# Mutating a nanobody against a Nitrobacter acetyltransferase

Target, an acetyltransferase from unclassified Nitrobacter (possibly one domain of it): MKRRTGRQRDVAKIPPEHDGCQHNPVTIRQAKDGDLEDIIKLVEDVVAETYGHLFEEIPPVPIDRPWIRCWVAETEGQIVGIGLAIRDWITDMWVRPQFRSIGVGTALLDRLEAQVVKNRYATARLRVVSNNKAAFRFYLRHGWRASTRCPHESWDFEMINMVKDFNMSGSI

Starting nanobody: EVQLVESGGGLVQAGGSLGLSCSASGLTFSDYAMGWYRQAPGKQREFVARILWNGNTKYADTVKGRFTISRDNAKNTVYLQMNSLKPEDTAVYYCSSSPFPNPGYWGQGTLVTVSS

The two are predicted to dock like this:
């Protein structure tokens, strides 16, 4: 099967071995107070890169969201991805483009799904912009299924609601 | 903890005016785009107007020139001034708020009835 999206490899002329293309270990950890500016900047950058074309002005990153509770993906001292789950929702998953398709999204998603189970929910929920085919296919590959489509509450684009059920072996 | 509460709905004659307001609590209001949607009986909810954190507005074509959205960040309130009302404006009006892309917040709605 041929790779179709170029988002994770926009720099085709950069040689992998010289630019550190060897897979550096990615650490998944909880955020700490010193991370907050870097987290907000990452979200700003990734939203602009991924969805900037949908907006006349890109929405500000809300400062009252509990960013301190997110999981961060870190490599070589840099935060390259983040994920946030609140109750049964995965509310945010943002990965810098150059770190996509090397397992960062999968590692974050595994932690977020585990967090939802730890929060005592048997079903996790998220939504994705309908035109973001790469994200939609990513979630499908990880066992998520589409449930409903609905217009976004504030913007002129459509969202796909997705769910994933977990086996709650001896847990409620 | 987040609540959006609409008020100002009621019965009004065609050609008349009515002002709606929506009070928000439990969020940092100035960071949010605020909007109004409406739902007539038997129809899907439809966009009416929205106002961004920076004051920029957008309107549905069906209300352009007749409706004005505004916000007062000091009062955590968004307003919808409705002029030149028509019977087809009859609907339950909902206040909305959402940061992209997360699920947003909705009020319980306020009924506007426009009689001919």
């Amino acid at each position: 099967m041929k790779r179709r999206t170029g988002r994770q490899r926009d720099v085709a002329k950069i040689p992998p071995e010289h630019d550190g293309c060897q897979h550096n270990p990615v650490t998944i950890r909880q955020a700490k107070d010193g991370d907050l500016e870097d987290i907000i900047k990452l979200v700003e950058d990734v939203v602009a890169e991924t969805y900037g074309h949908l907006f006349e002005e890109i929405p500000p990153v809300p400062i009252d969201r509990p960013w301190i509770r997110c999981w961060v993906a870190e490599t070589e001292g840099q935060i390259v991805g983040i994920g946030l789950a609140i109750r049964d929702w995965i509310t945010d998953m943002w990965v810098r483009p150059q770190f996509r398709s090397i397992g960062v999204g999968t590692a974050l998603l595994d932690r977020l799904e585990a967090q939802v189970v730890k929060n005592r929910y048997a079903t996790a929920r998220l939504r994705v912009v309908s035109n973001n085919k790469a994200a939609f296919r990513f979630y499908l590959r990880h066992g998520w299924r589409a449930s409903t489509r609905c217009p976004h509450e504030s913007w002129d684009f459509e969202m796909i609601n997705m769910v994933k059920d977990f086996n709650m072996s001896g847990s409620i | 903890e987040v609540q959006l509460v609409e008020s100002g709905g009621g019965l009004v004659q065609a050609g008349g005016s009515l002002g709606l307001s929506c009070s928000a609590s439990g969020l940092t209001f100035s960071d949010y785009a605020m909007g109004w949607y409406r739902q007539a009986p038997g129809k899907q909810r439809e966009f009416v107007a929205r106002i961004l954190w920076n004051g920029n507005t957008k309107y549905a074509d069906t209300v352009k020139g007749r409706f004005t959205i505004s916000r007062d960040n000091a009062k955590n309130t968004v307003y919808l001034q409705m002029n030149s009302l028509k019977p087809e404006d009859t609907a339950v009006y909902y206040c909305s708020s959402s940061p992209f892309p997360n699920p947003g917040y909705w009020g319980q709605g306020t009924l506007v009835t426009v009689s001919s």

The target site combines a loop from Phe55 to Arg65, helix residue Val47, strand residues including Trp89, Asp92, Trp94 and Arg127, and the stretch from His152 to Asp156. Numbering is sequential along each chain, without an antibody scheme.

All structures and changes in binding here are computed, not measured. Each trial mutates the parent, meaning the best design so far. The starting nanobody has no reliable placement on the target, so its contacts are unknown.

## Trial 1

Q: Do F100Y and G104D, both in the binder's CDR3, damage the interface?

A: Yes, predicted binding suffers. The pair adds a hydroxyl and a negative charge, but neither design docks convincingly, so no contact explains the decline. The parent stays.

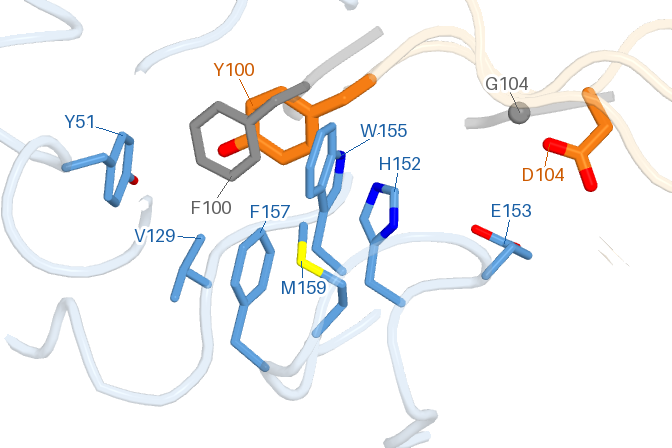
F100Y and G104D near target residues including Tyr51, His152 and Trp155, with old side chains gray, new ones orange and the target's residues blue. Here and below, any dashes link polar atoms that lie close in one sampled model; the description keeps to bonds found in a majority of the models.

## Trial 2

Q: Are D31P in CDR1 and S98A in CDR3 a help, a hindrance, or neither?

A: Neither, by prediction. Two polar side chains become nonpolar, the placement remains uncertain, and the pair is set aside.

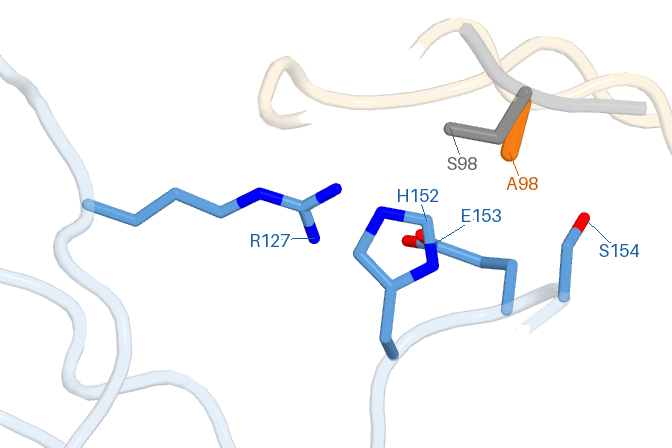
S98A with the target's Arg127, His152, Glu153 and Ser154.

## Trial 3

Q: Does L27M, in CDR1, strengthen binding?

A: No, modelled binding stays about the same. One hydrophobic side chain replaces another without settling the pose, and the binder keeps Leu27.

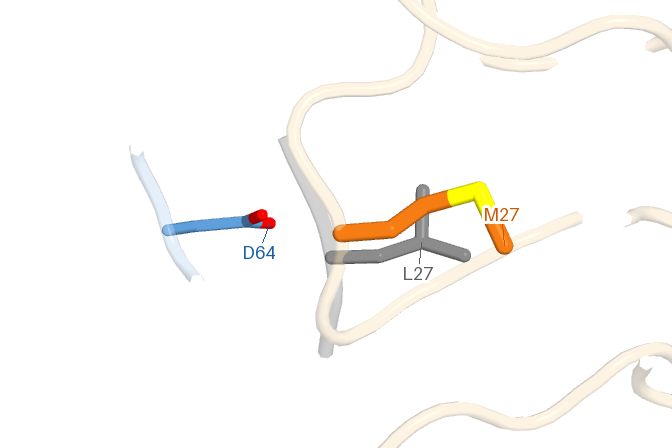
L27M beside the target's Asp64.

## Trial 4

Q: Would ordering F100L with G104Q, both in CDR3, give me a better binder?

A: No, a worse one is predicted. An aromatic ring and a flexible glycine disappear together, and with no trustworthy pose neither loss can be singled out. Both mutations are dropped.

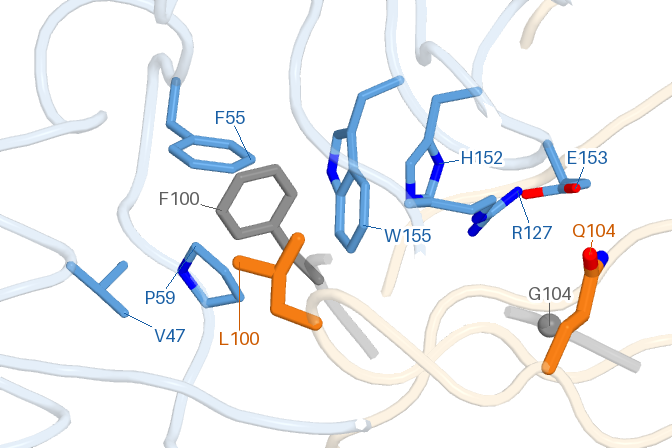
F100L and G104Q near target residues including Val47, Phe55 and Trp155.

## Trial 5

Q: Does W53H, in CDR2, make this a better or a worse binder?

A: A better one, computationally, and it becomes the parent. A confident pose appears, with the binder's His53 against the target's Pro59 and Pro60. The smaller ring may fit this proline pair more easily than tryptophan, though there is no dependable earlier pose for comparison.

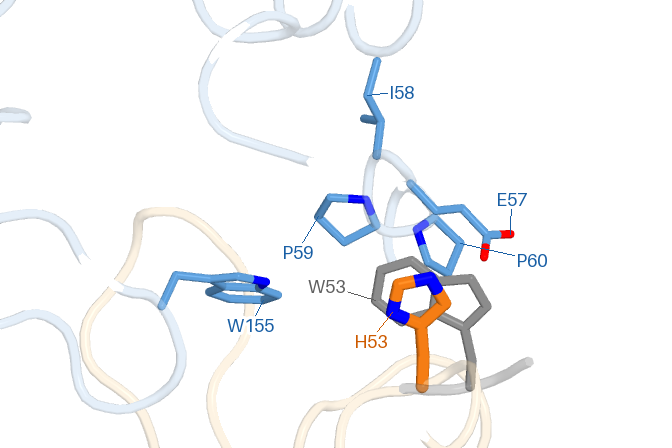
W53H with the target's Glu57, Ile58, Pro59, Pro60 and Trp155.

## Trial 6

Q: Tyr32 in CDR1 rests on the target's Pro62 and Asp64 and hydrogen-bonds to that aspartate. Does Y32A damage the interface?

A: Yes, predicted binding suffers badly, and the pose becomes uncertain. Alanine has neither ring nor hydroxyl, so it probably cannot hold this target loop. Tyr32 stays.

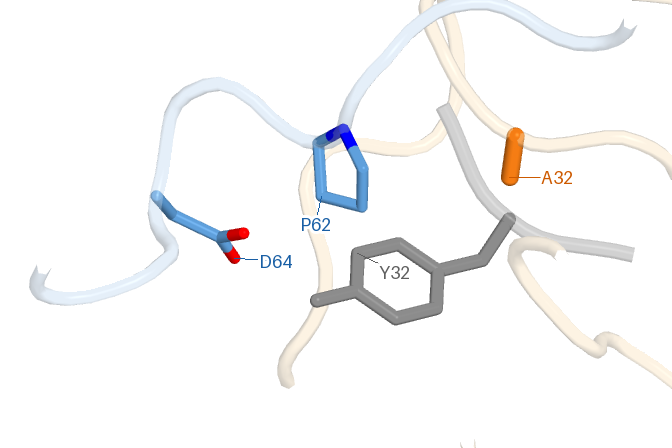
Y32A with the target's Pro62 and Asp64.

## Trial 7

Q: Phe100 in CDR3 sits among the target's Val47, Tyr51, Phe55, Val129, Trp155 and Phe157. What is your verdict on F100Y alone?

A: A large predicted hindrance, so it is discarded. The variant has no dependable pose. This hydrophobic pocket may lack room, or a hydrogen-bond partner, for the added hydroxyl.

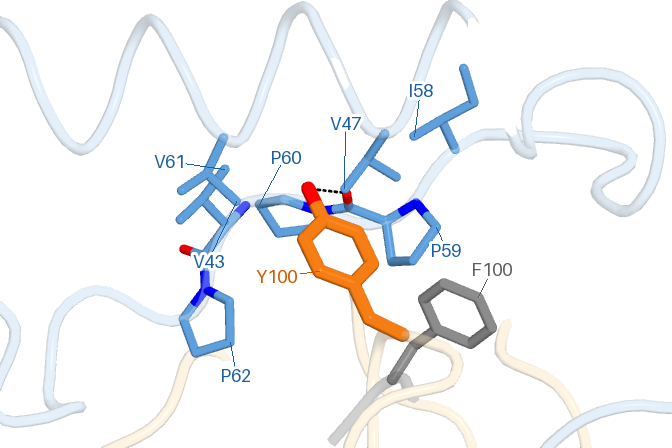
F100Y near target residues including Val43, Val47 and Pro59.

## Trial 8

Q: Pro103 in CDR3 lies against the target's Trp89. Does P103G strengthen binding?

A: No, computed binding gets much weaker, and confidence in the pose is lost. Proline stacks well on aromatic rings and stiffens a loop, and glycine probably gives up both benefits. Pro103 stays.

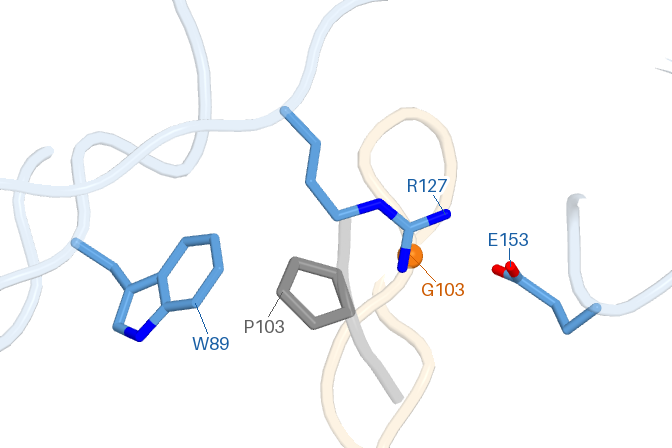
P103G with the target's Trp89, Arg127 and Glu153.

## Trial 9

Q: Pro99 in CDR3 only grazes the target's Pro62, Arg65, Arg127 and His152. Would ordering P99S give me a better binder?

A: Yes, a far better one is predicted, and it becomes the parent. Ser99 settles against the target's Pro62, while the binder's Ala33 loses contact with the target's Trp155. These shifts hardly explain so large a gain; removing proline's backbone constraint may let CDR3 seat better.

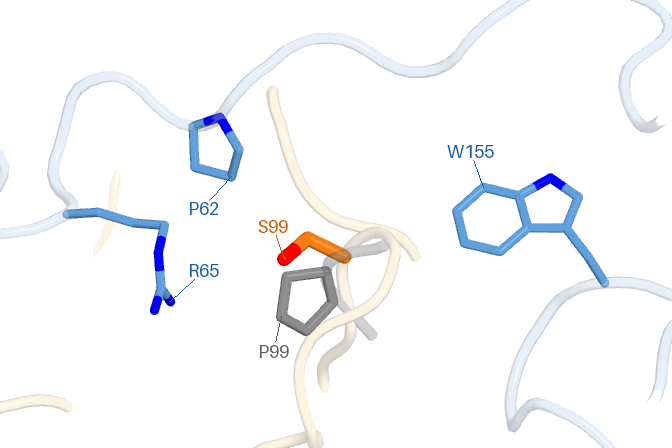
P99S with the target's Pro62, Arg65 and Trp155.

## Trial 10

Q: Gly26 in CDR1 just brushes the target's Asp64. Does G26Q make a better or a worse binder?

A: Neither; predicted binding stays comparable. Gln26 makes the same glancing contact, suggesting that this position lies at the rim. The parent is unchanged.

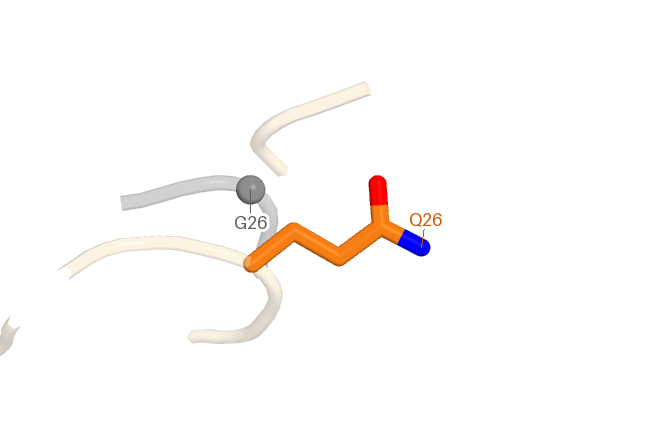
G26Q, with no target residue near enough to be drawn.

## Trial 11

Q: In CDR3, Pro101 contacts the target's Trp94, Asn102 contacts its Arg65 and Thr91, and both form backbone hydrogen bonds to its Arg127. Do P101S and N102G damage the interface?

A: No, they are predicted to benefit binding, and both are carried forward. Ser101 hydrogen-bonds to the target's Arg65 and Asp92. Gly102 keeps the Arg127 bond and pairs backbone to backbone with Thr91.

Nearby, the binder's Ser99 gains a backbone hydrogen bond to the target's His152, and its Phe100 trades the target's Tyr51, Phe55 and Val129 for Pro59 and Val61. A more pliable loop probably reaches these polar partners more easily, but neither mutation can be credited alone.

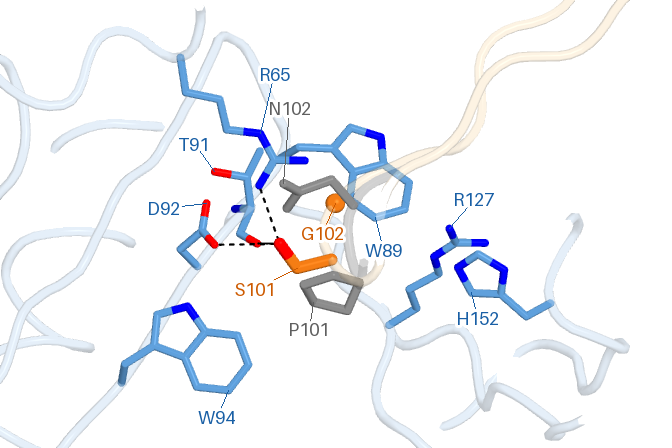
P101S and N102G with target residues including Arg65, Thr91, Asp92 and Arg127.

## Trial 12

Q: The binder's Tyr32 still contacts the target's Pro62 and Asp64, hydrogen-bonding to the latter. Is Y32F a help, a hindrance, or neither?

A: A large hindrance in the prediction, so Tyr32 stays. Phe32 keeps Pro62 but loses Asp64. The binder's Phe100 also shifts from the target's Val61 toward Phe55 and His152. Together with Y32A, this suggests that the hydroxyl's bond matters and a ring alone is not enough.

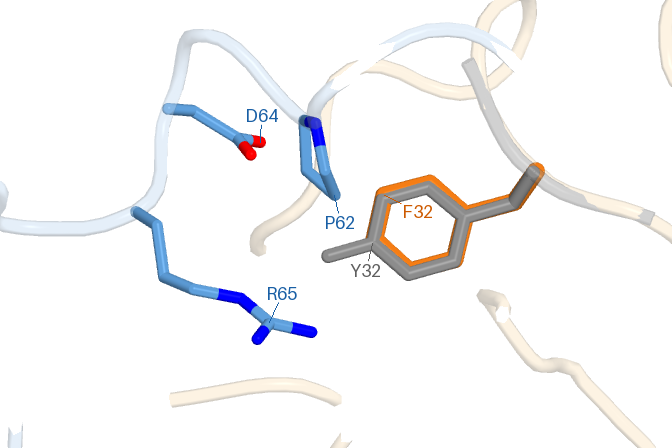
Y32F with the target's Pro62, Asp64 and Arg65.

## Trial 13

Q: Asp31 in CDR1 lies on the target's Pro60 and Pro62, hydrogen-bonds to the Ile63 backbone, and sits near the negative Asp64. Does D31N strengthen binding?

A: Yes, modelled binding strengthens, giving a new parent. Asn31 keeps the packing and the hydrogen bond. The similarly shaped but neutral amide probably helps by removing repulsion from Asp64.

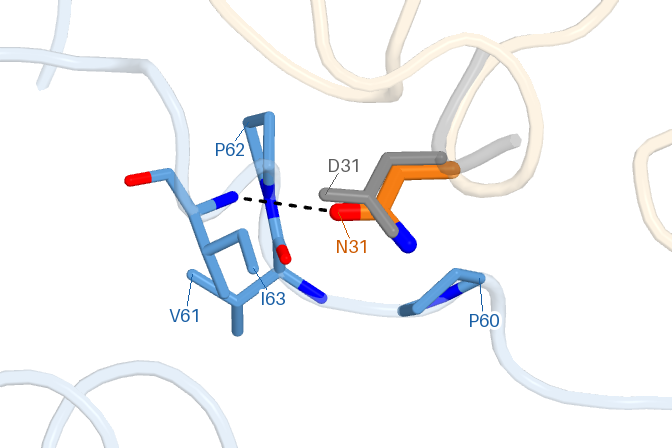
D31N with the target's Pro60, Val61, Pro62 and Ile63.

## Trial 14

Q: The binder's Phe100 now nestles against the target's Val47, Pro59 and Trp94. Would ordering F100E give me a better binder?

A: No, a far worse one is expected, with no convincing pose. Burying a carboxylate among these nonpolar groups is probably costly. Phe100 stays.

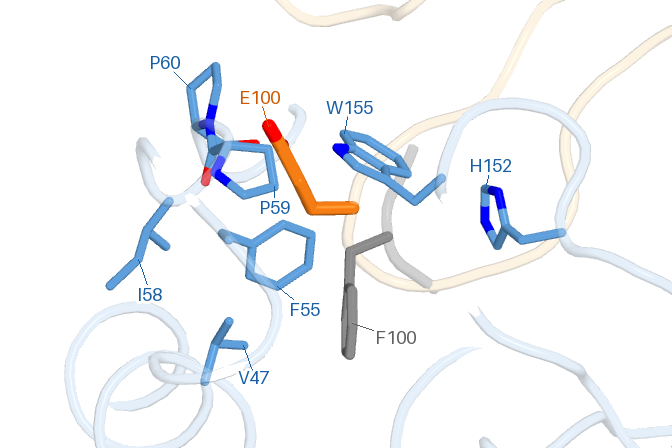
F100E laid onto the parent's pose, near target residues including Val47, Pro59 and Trp155.

## Trial 15

Q: Leu27 in CDR1 skims the target's Asp64, while Phe100 contacts its Val47, Pro59 and Trp94. Do L27D and F100Q make a better or a worse binder?

A: A much worse one, by prediction, and both are dropped. Asp27 still only skims Asp64, and Gln100 keeps just Pro59. The binder's Asn31 and Ser99 lose the target's Pro62, and Asn31 loses its bond to Ile63. Lost hydrophobic packing would fit the other results at position 100, but the added charge may contribute too.

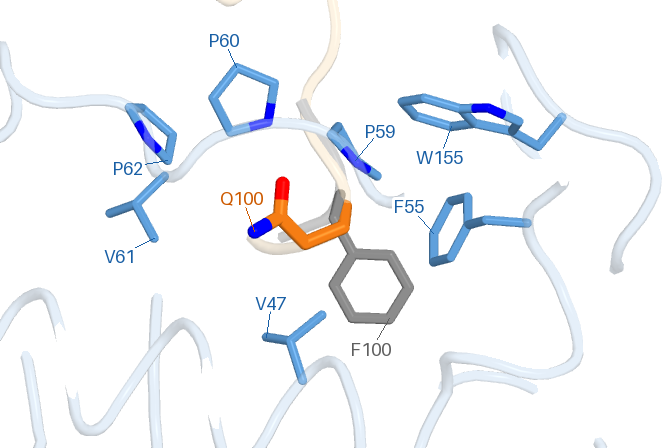
F100Q near target residues including Val47, Phe55 and Pro59.

## The best design

Final nanobody: EVQLVESGGGLVQAGGSLGLSCSASGLTFSNYAMGWYRQAPGKQREFVARILHNGNTKYADTVKGRFTISRDNAKNTVYLQMNSLKPEDTAVYYCSSSSFSGPGYWGQGTLVTVSS

This design, from trial 13, carries D31N, W53H, P99S, P101S and N102G. It has a confident modelled interface and is predicted to bind far better than the start.

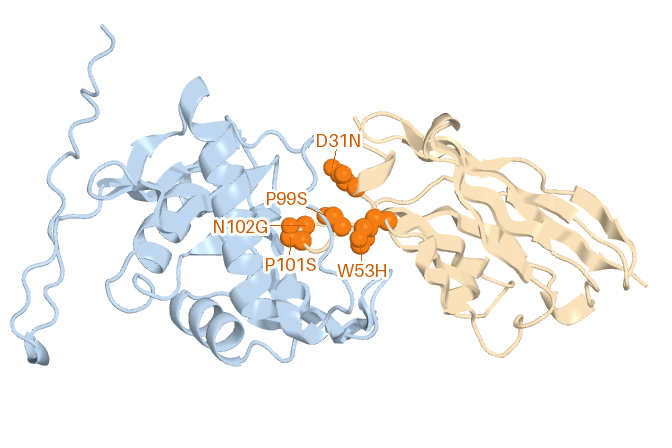
The whole final complex, with the target pale blue, the binder pale orange and side chains that differ from the start as orange spheres.

## What this target wants

Along the target's Pro59 to Asp64 loop, the predictions favor a neutral amide at binder position 31, tyrosine with its hydroxyl at 32, and histidine over tryptophan at 53. In CDR3 they favor Phe100 against the target's Val47, Pro59 and Trp94, and Pro103 on its Trp89. Around Phe100, they favor small residues that can hydrogen-bond through side chain or backbone: Ser99 and the Ser101–Gly102 pair.

The binder's Tyr37, Arg50, Leu52, Lys58, Ser98 and Trp106 also engage the target's Glu153 to Asp156 stretch, including a Lys58–Asp156 salt bridge, but none was mutated alone.

The predictions argue against a negative charge at binder position 31, losing the hydroxyl at 32, polar or charged groups at 100, and glycine at 103.